Side-chain swaps in a minibinder against a uracil-DNA glycosylase-like protein

The target is a uracil-DNA glycosylase-like domain-containing protein from Clostridia.

Target sequence: MGETRHIVHPFAPVMDARCTVLILGSVPSVRSVEEGFYYMHPKNRFWPVIGALTGEDYAAMNFAARREALIRRGIGLYDAVYECDIMLSSDSKAKNIVPADIPALIDGTRVQRIFCNGALSYATLVKYHPSLEPMAEKLPSTSPANASYNMPRLIAAWQKICAFIQQD

Starting minibinder: MKIKLLDKIKNGDITIAIYEVDLMDDIYVIKVTFENDGDVSTAIGVEILSAKSGTYTQEDLEMLQDVDDDHLKAAMQ

In silico complex, binder last:
Amino acid sequence: MGETRHIVHPFAPVMDARCTVLILGSVPSVRSVEEGFYYMHPKNRFWPVIGALTGEDYAAMNFAARREALIRRGIGLYDAVYECDIMLSSDSKAKNIVPADIPALIDGTRVQRIFCNGALSYATLVKYHPSLEPMAEKLPSTSPANASYNMPRLIAAWQKICAFIQQD
Amino acid sequence: MKIKLLDKIKNGDITIAIYEVDLMDDIYVIKVTFENDGDVSTAIGVEILSAKSGTYTQEDLEMLQDVDDDHLKAAMQ
Repeated sequence: MGETRHIVHPFAPVMDARCTVLILGSVPSVRSVEEGFYYMHPKNRFWPVIGALTGEDYAAMNFAARREALIRRGIGLYDAVYECDIMLSSDSKAKNIVPADIPALIDGTRVQRIFCNGALSYATLVKYHPSLEPMAEKLPSTSPANASYNMPRLIAAWQKICAFIQQD
Repeated sequence: MKIKLLDKIKNGDITIAIYEVDLMDDIYVIKVTFENDGDVSTAIGVEILSAKSGTYTQEDLEMLQDVDDDHLKAAMQ
């Protein structure tokens, strides 16, 4: 039985002129779309990782507070895909993908590095915005499916972002 | 992206599902391990079994690990 799920990125980037880093996912998870904010899958390790790096208790913050706490440290968030089709059918034809306009997002900001949360984000960014590759760097995915990275190893790999963000 | 379920086996708190996934100009057959906790299932492992092009790399596996588990679960229905 064929089913197509159509995704249009439903919430605003975390970004303003203060940001020095963009952390880029691929496509928001179903749970994130439902909740209206980034990385809301209960097993995703993004918030624990960023919390360990910054010392902030993001779980205690509402979404508006999380936005401001991230931006205060220079951390922007978005995803590499703006619009796509997910086809659950053997007979489906070519997929439609509209990449996010990452160049426009970071224009006029202090972003120096784009850290891609996982390989799909990185591959998508480079495919659709090859001119951004020199400032892009892949990090191991915070997804629970990335079984080869336990929490300490994940934190160690993500420590790279600390060179570019505001510390306490 | 296209996701088609090929097979699944549920055994207690674990479901093993085999999918065909069309992603980034190749078609992969993958094995996904789900951990079940009540009504919630989370993908906790992915393994590539084959690629239509004949070859696949660690980078391909890492991309497939980023496929959202709720879309994979929806393909089980």

All structures and binding changes here come from a computational model judging predicted interfaces, and none is measured.

Trial 1 applies M24V/I44F/E59L to the starting design. The binder's loop residue Met24 rests against target Ala123 and Lys127, its Ile44 in strand 4 grazes target Pro144, Ala145 and Ala147, and its Glu59 in helix 1 forms a salt bridge with target Lys138. In silico, the variant's affinity declines steeply. No reliable binding arrangement emerges, and no single swap can be blamed. The starting design remains the current lead.

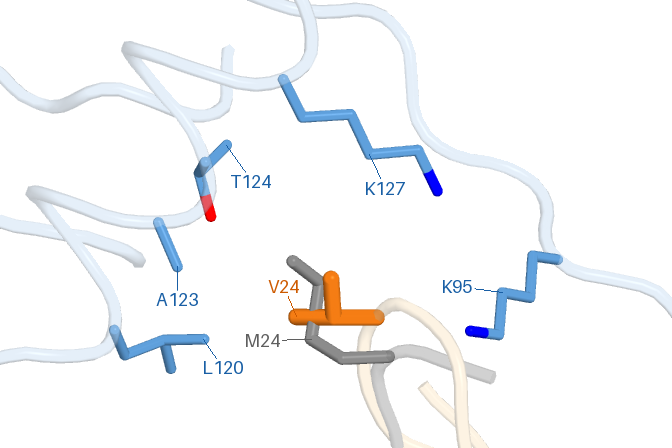
M24V beside target Ala123 and Lys127, with the old side chain gray, the new one orange and target residues blue. Each close-up shows one of several predicted models, with close polar atoms joined by dashes; the discussion ignores those that don't recur across predictions.

Trial 2 is D66N. Binder Asp66, in helix 1, hydrogen bonds to target Ser141 and the backbone of target Ala119 and Leu120. Following D66N, the target is predicted to be bound far worse than by the current lead. The model cannot place this variant with confidence. Asparagine is nearly the same size as aspartate, which suggests that the site depends on a charged carboxylate accepting hydrogen bonds.

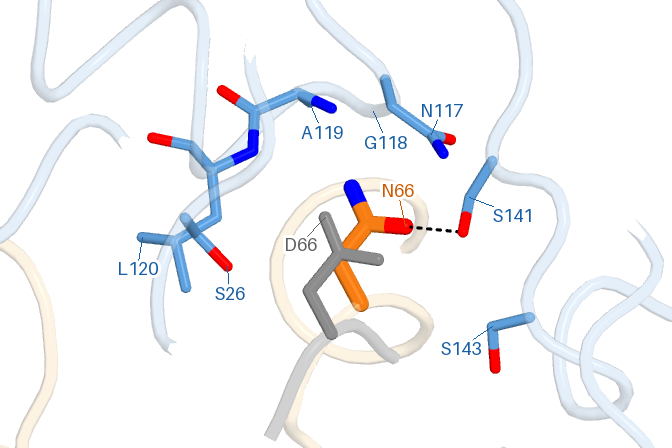
D66N with target Ala119, Leu120 and Ser141.

Trial 3 combines K2S/G45A/A74M. Binder Lys2, in strand 1, touches target Met87 and Ser90 and hydrogen bonds to the latter's backbone. Binder Gly45 in strand 4 skims target Ala145, while binder Ala74 in helix 2 hardly reaches target Arg5 and Leu88. The computed effect on binding is favorable, and this variant becomes the current lead.

In the binder, Ser2 keeps only the contact with target Met87, Ala45 still skims the surface, and Met74 lies against target Arg5 and Val30. Binder His71 loses a hydrogen bond to target Arg5. Methionine's longer reach may supply useful packing, but the three swaps' contributions cannot be separated.

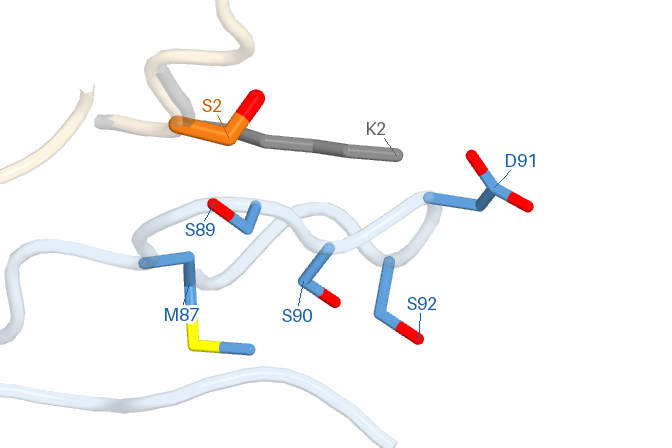
K2S beside target Met87, Ser90 and Asp91.

Trial 4 is D68L, in the loop between the binder's helices. Asp68 touches target Ser29 and hydrogen bonds to the backbone of target Val30. Modelled affinity falls far below that of the current lead. Leu68 meets target Pro28 and Ser29, but its side chain cannot hydrogen bond. Binder Met1 and Gln65 also lose backbone bonds to the target, and new packing elsewhere apparently fails to replace these polar links.

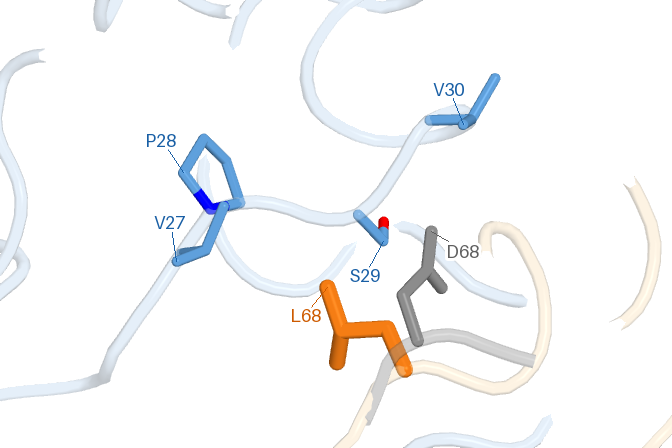
D68L with target Pro28, Ser29 and Val30.

Trial 5 makes S2E, where the binder's serine touches target Met87. After this swap, the target is expected to be bound less well than by the current lead. Glu2 retains that contact and adds a hydrogen bond to target Ser92, so the contacts do not explain the decline. Negative charge may be unwelcome near the target loop carrying Asp91.

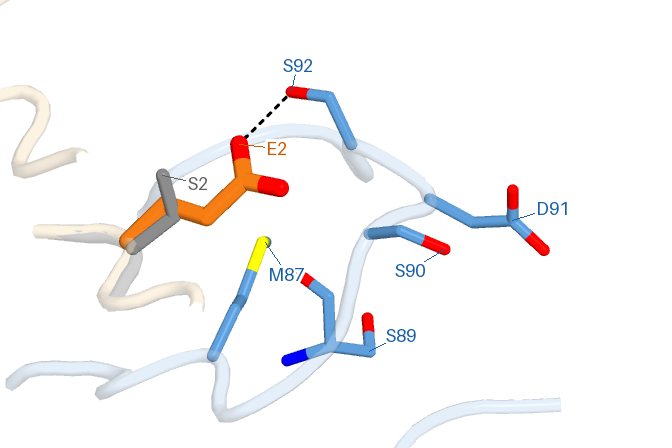
S2E beside target Met87, Asp91 and Ser92.

Trial 6 is A75F in helix 2, where binder Ala75 lightly brushes target Leu88 and Ser89. The predicted effect on binding is unfavorable. Phe75 reaches target Ile86, Met87 and Leu88, but binder Ile3 shifts from target Leu88 to Ile86, and binder Met74 loses target Val30. The ring seems to gain its contacts by displacing its neighbors.

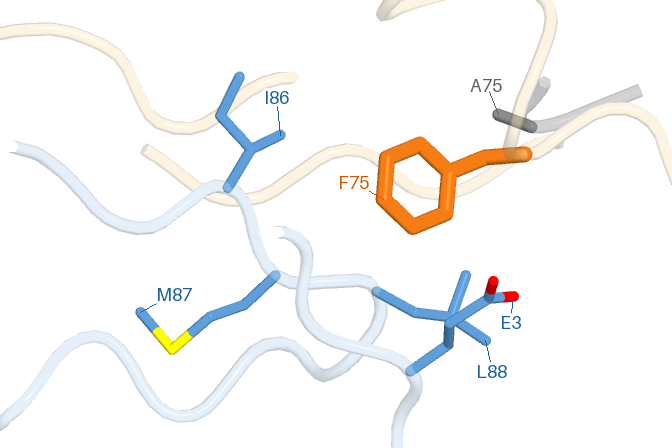
A75F with target Ile86, Met87 and Leu88.

Trial 7 returns to binder Ser2, next to target Met87, with S2D. In silico, affinity drops sharply relative to the current lead. Asp2 touches target Met87 and Ser92 without the hydrogen bond that glutamate makes. Both acids fare poorly, consistent with a cost for negative charge that glutamate's bond partly repays.

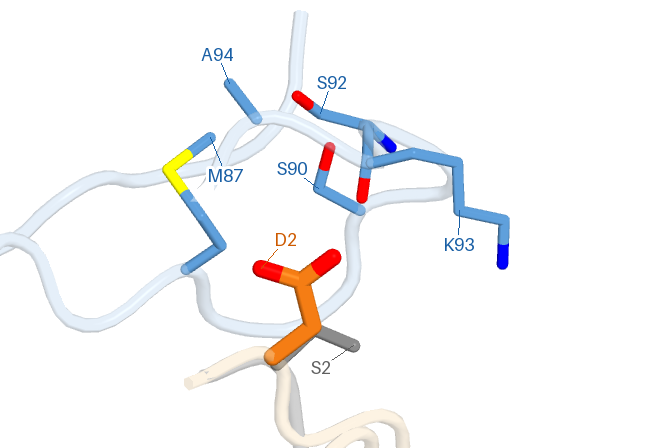
S2D beside target Met87, Ser90 and Ser92.

Trial 8 is M63F. Binder Met63, in helix 1, leans on Ala119 and Leu120 in a target helix. Following M63F, the target is predicted to be bound more weakly than by the current lead. Phe63 keeps both contacts and adds target Ala123, but binder Met24 loses that same residue and binder Leu23 loses target Leu120. Binder Met1 also loses its backbone bond to target Asp85. A rigid ring probably crowds an already occupied patch.

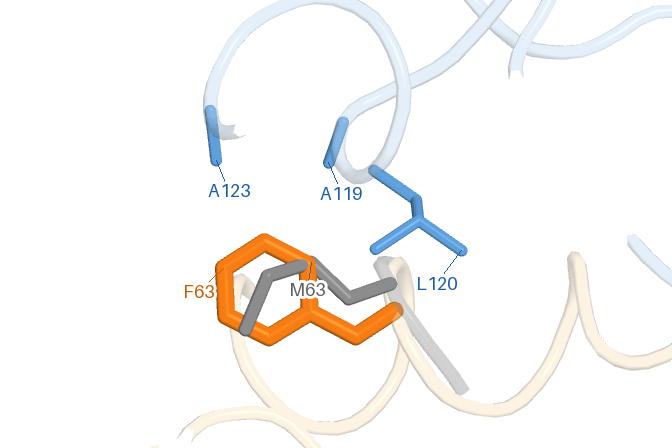
M63F with target Ala119, Leu120 and Ala123.

Trial 9 makes T42S in strand 4, where binder Thr42 contacts target Lys43 and Pro144. The computed effect on binding is essentially null, and the current lead keeps threonine. Ser42 touches only target Lys43, suggesting that the methyl group and the proline contact contribute little.

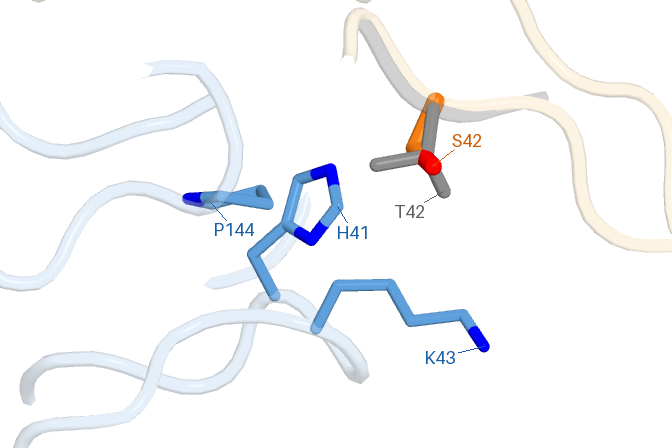
T42S beside target His41, Lys43 and Pro144.

Trial 10 is A75E, again replacing the binder alanine that brushes target Leu88 and Ser89. The variant's modelled affinity declines relative to the current lead. Glu75 touches both residues and hydrogen bonds to the side chain and backbone of target Ser89, so contacts alone do not account for this. With phenylalanine also unfavorable, the position may prefer a small residue.

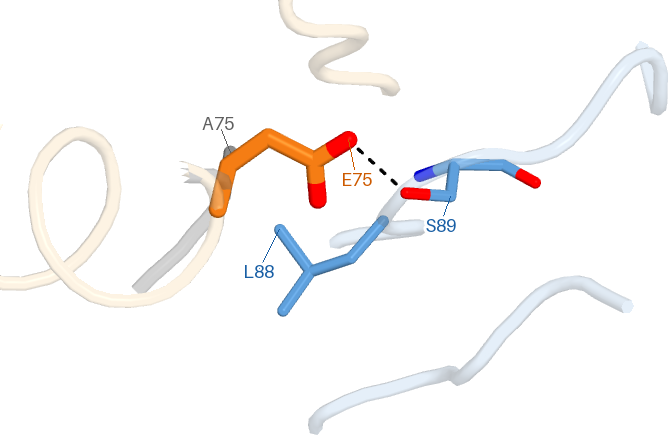
A75E with target Leu88 and Ser89.

Trial 11 combines D22E/M63I/H71Y. Binder Asp22 in strand 2 forms a salt bridge with target Lys93, binder Met63 contacts target Ala119 and Leu120, and binder His71 in helix 2 sits against target Val30 and Ile86. With these swaps, the target is expected to be bound much worse than by the current lead.

Glu22 loses the salt bridge, Ile63 keeps methionine's partners, and Tyr71 adds target Ile7 and a hydrogen bond to the backbone of target Pro28. Meanwhile, binder Met1, Gln65 and Asp68 each lose a hydrogen bond. These scattered losses may outweigh the gains, though the responsible swap is unknown.

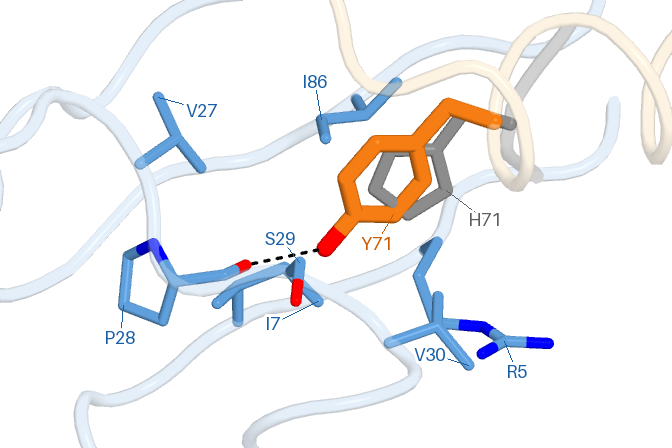
H71Y among target Ile7, Pro28, Val30 and Ile86.

Trial 12 is S2I/A45Q/E59Y. The binder's Ser2 touches target Met87, its Ala45 grazes target Ala145, and its Glu59 pairs with target Lys138. The predicted effect on binding is strongly unfavorable, and the model finds no dependable arrangement. As in trial 1, the charge at binder position 59 is removed, which hints that its salt bridge matters, although neither trial isolates it.

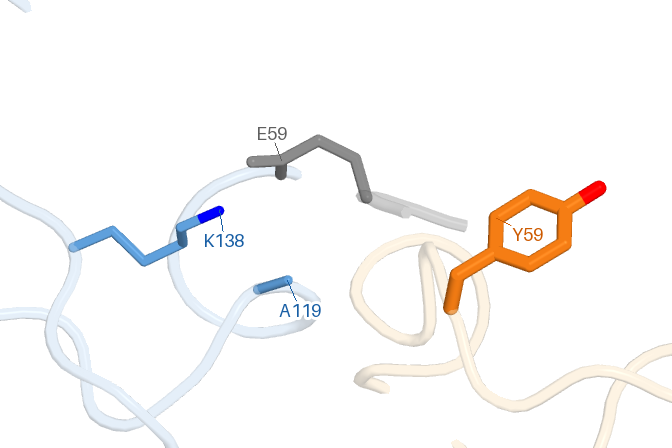
E59Y near target Ala119 and Lys138, with the variant overlaid on the earlier design's pose.

Trial 13 makes M63R at the binder methionine lying against target Ala119 and Leu120. In silico, affinity improves over the current lead, so Arg63 is carried forward alongside K2S/G45A/A74M. Arginine touches the same residues, leaving the gain unexplained by contacts. Its flexible stem may preserve packing without phenylalanine's crowding, while its charge may suit the acidic binder helix around it.

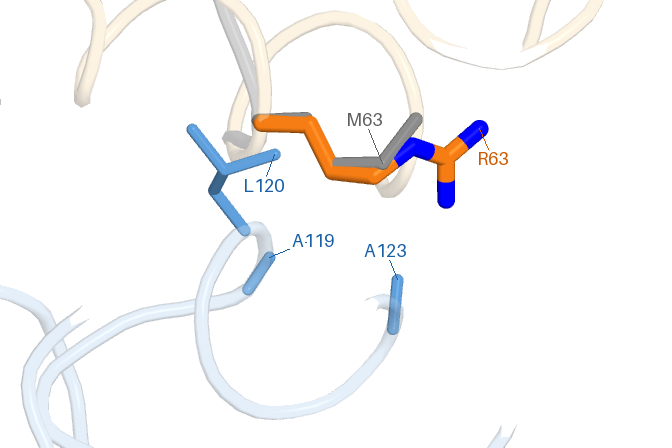
M63R with target Ala119, Leu120 and Ala123.

Trial 14 is D69T in helix 2, where binder Asp69 touches and hydrogen bonds to target His41. Following D69T, the target is predicted to be bound about as well as by the current lead, which stays unchanged. Thr69 keeps the contact without the bond, and binder Thr42 now also touches target His41. The bond may be dispensable, or the added packing may offset its loss.

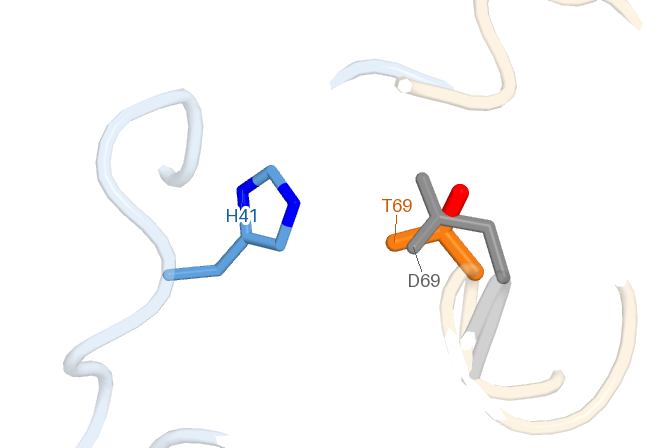
D69T beside target His41.

Trial 15 combines D22E/Q65E/D69E. In the current lead, Asp22 only grazes target Lys93, Gln65 in helix 1 touches target Ala145 and makes a backbone hydrogen bond with target Ser143, and Asp69 bonds to target His41. The computed effect on binding is highly unfavorable.

Glu22 has no stable partner, Glu65 keeps its packing but loses its bond, and Glu69 preserves aspartate's contacts. Binder Ala75 also loses a backbone hydrogen bond to target Ser89. The lost bonds or the extra negative charge could be responsible, but no swap is tested alone.

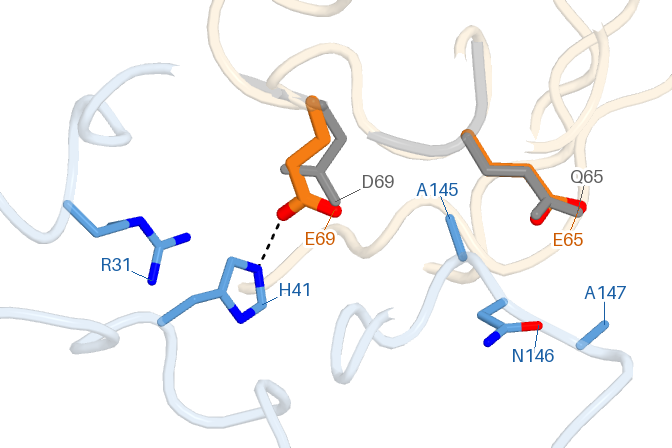
Q65E and D69E with target Arg31, His41 and Ala145.

Trial 16 is I3W/E20R/I44V. Binder Ile3, in strand 1, pairs backbone to backbone with target Met87 and Ser89 and touches target Leu88. Binder Glu20 in strand 2 has no consistent target partner, and binder Ile44 skims target Pro144, Ala145 and Ala147. Modelled affinity ends up far below that of the current lead.

Trp3 contacts target Ile86 and Leu88 but loses the pairing with target Ser89, while Arg20 and Val44 make only glancing contact. Binder Lys4 loses a salt bridge to target Asp91, and binder Leu23 and Asp69 lose packing. The bulky tryptophan may disturb the strand pairing, though the other swaps could contribute.

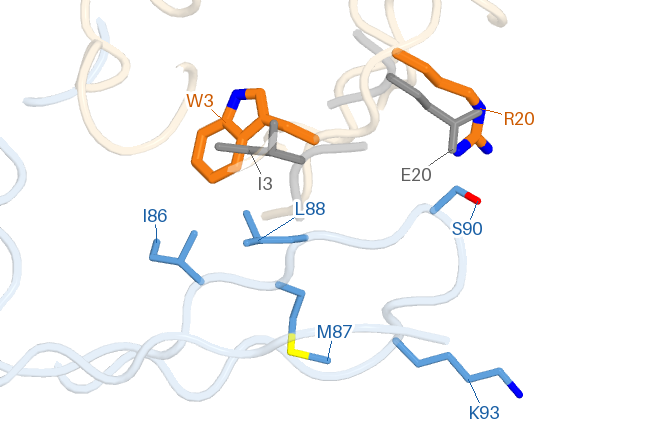
I3W and E20R with target Ile86, Met87, Leu88 and Ser90.

The best design overall comes from trial 13. It carries K2S/G45A/M63R/A74M, has a confidently modelled interface, and is predicted to bind far better than the starting design.

Final sequence: MSIKLLDKIKNGDITIAIYEVDLMDDIYVIKVTFENDGDVSTAIAVEILSAKSGTYTQEDLERLQDVDDDHLKMAMQ

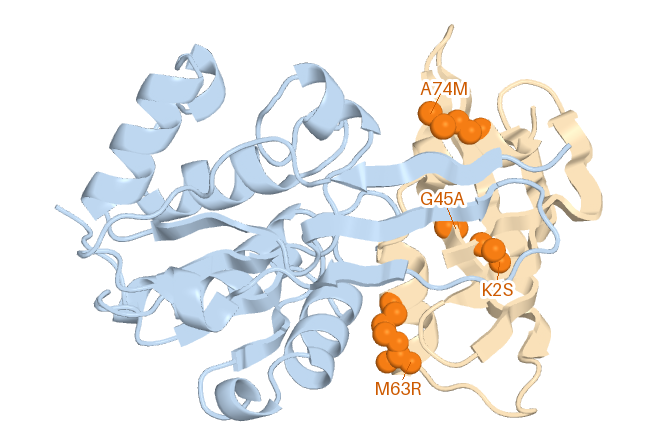
The whole final complex, with the target pale blue, the binder pale orange and side chains that differ from the start as orange spheres.

Against this target, the predictions favor a binder that preserves hydrogen bonds to the target's backbone. The clearest cases are binder Asp66, facing target Ala119 and Leu120, and binder Asp68, facing target Val30. The favored design also pairs the backbone of its Met1 and Ile3 with target Asp85, Met87 and Ser89. Its Glu59 and Glu62 form salt bridges with target Lys138, and its Lys4 forms one with target Asp91, although these are not tested individually.

Around those anchors, the predictions favor arginine at binder position 63, a small alanine at 75, and Ser2, Ala45 and Met74 as a set. Serine at 42 and threonine at 69 are tolerated. They disfavor acids at position 2, phenylalanine at 63 or 75, glutamate at 75, and the neutral replacements tried at 66 and 68. In these predictions, extra contacts are a poor trade when they come at the expense of existing packing or hydrogen bonds.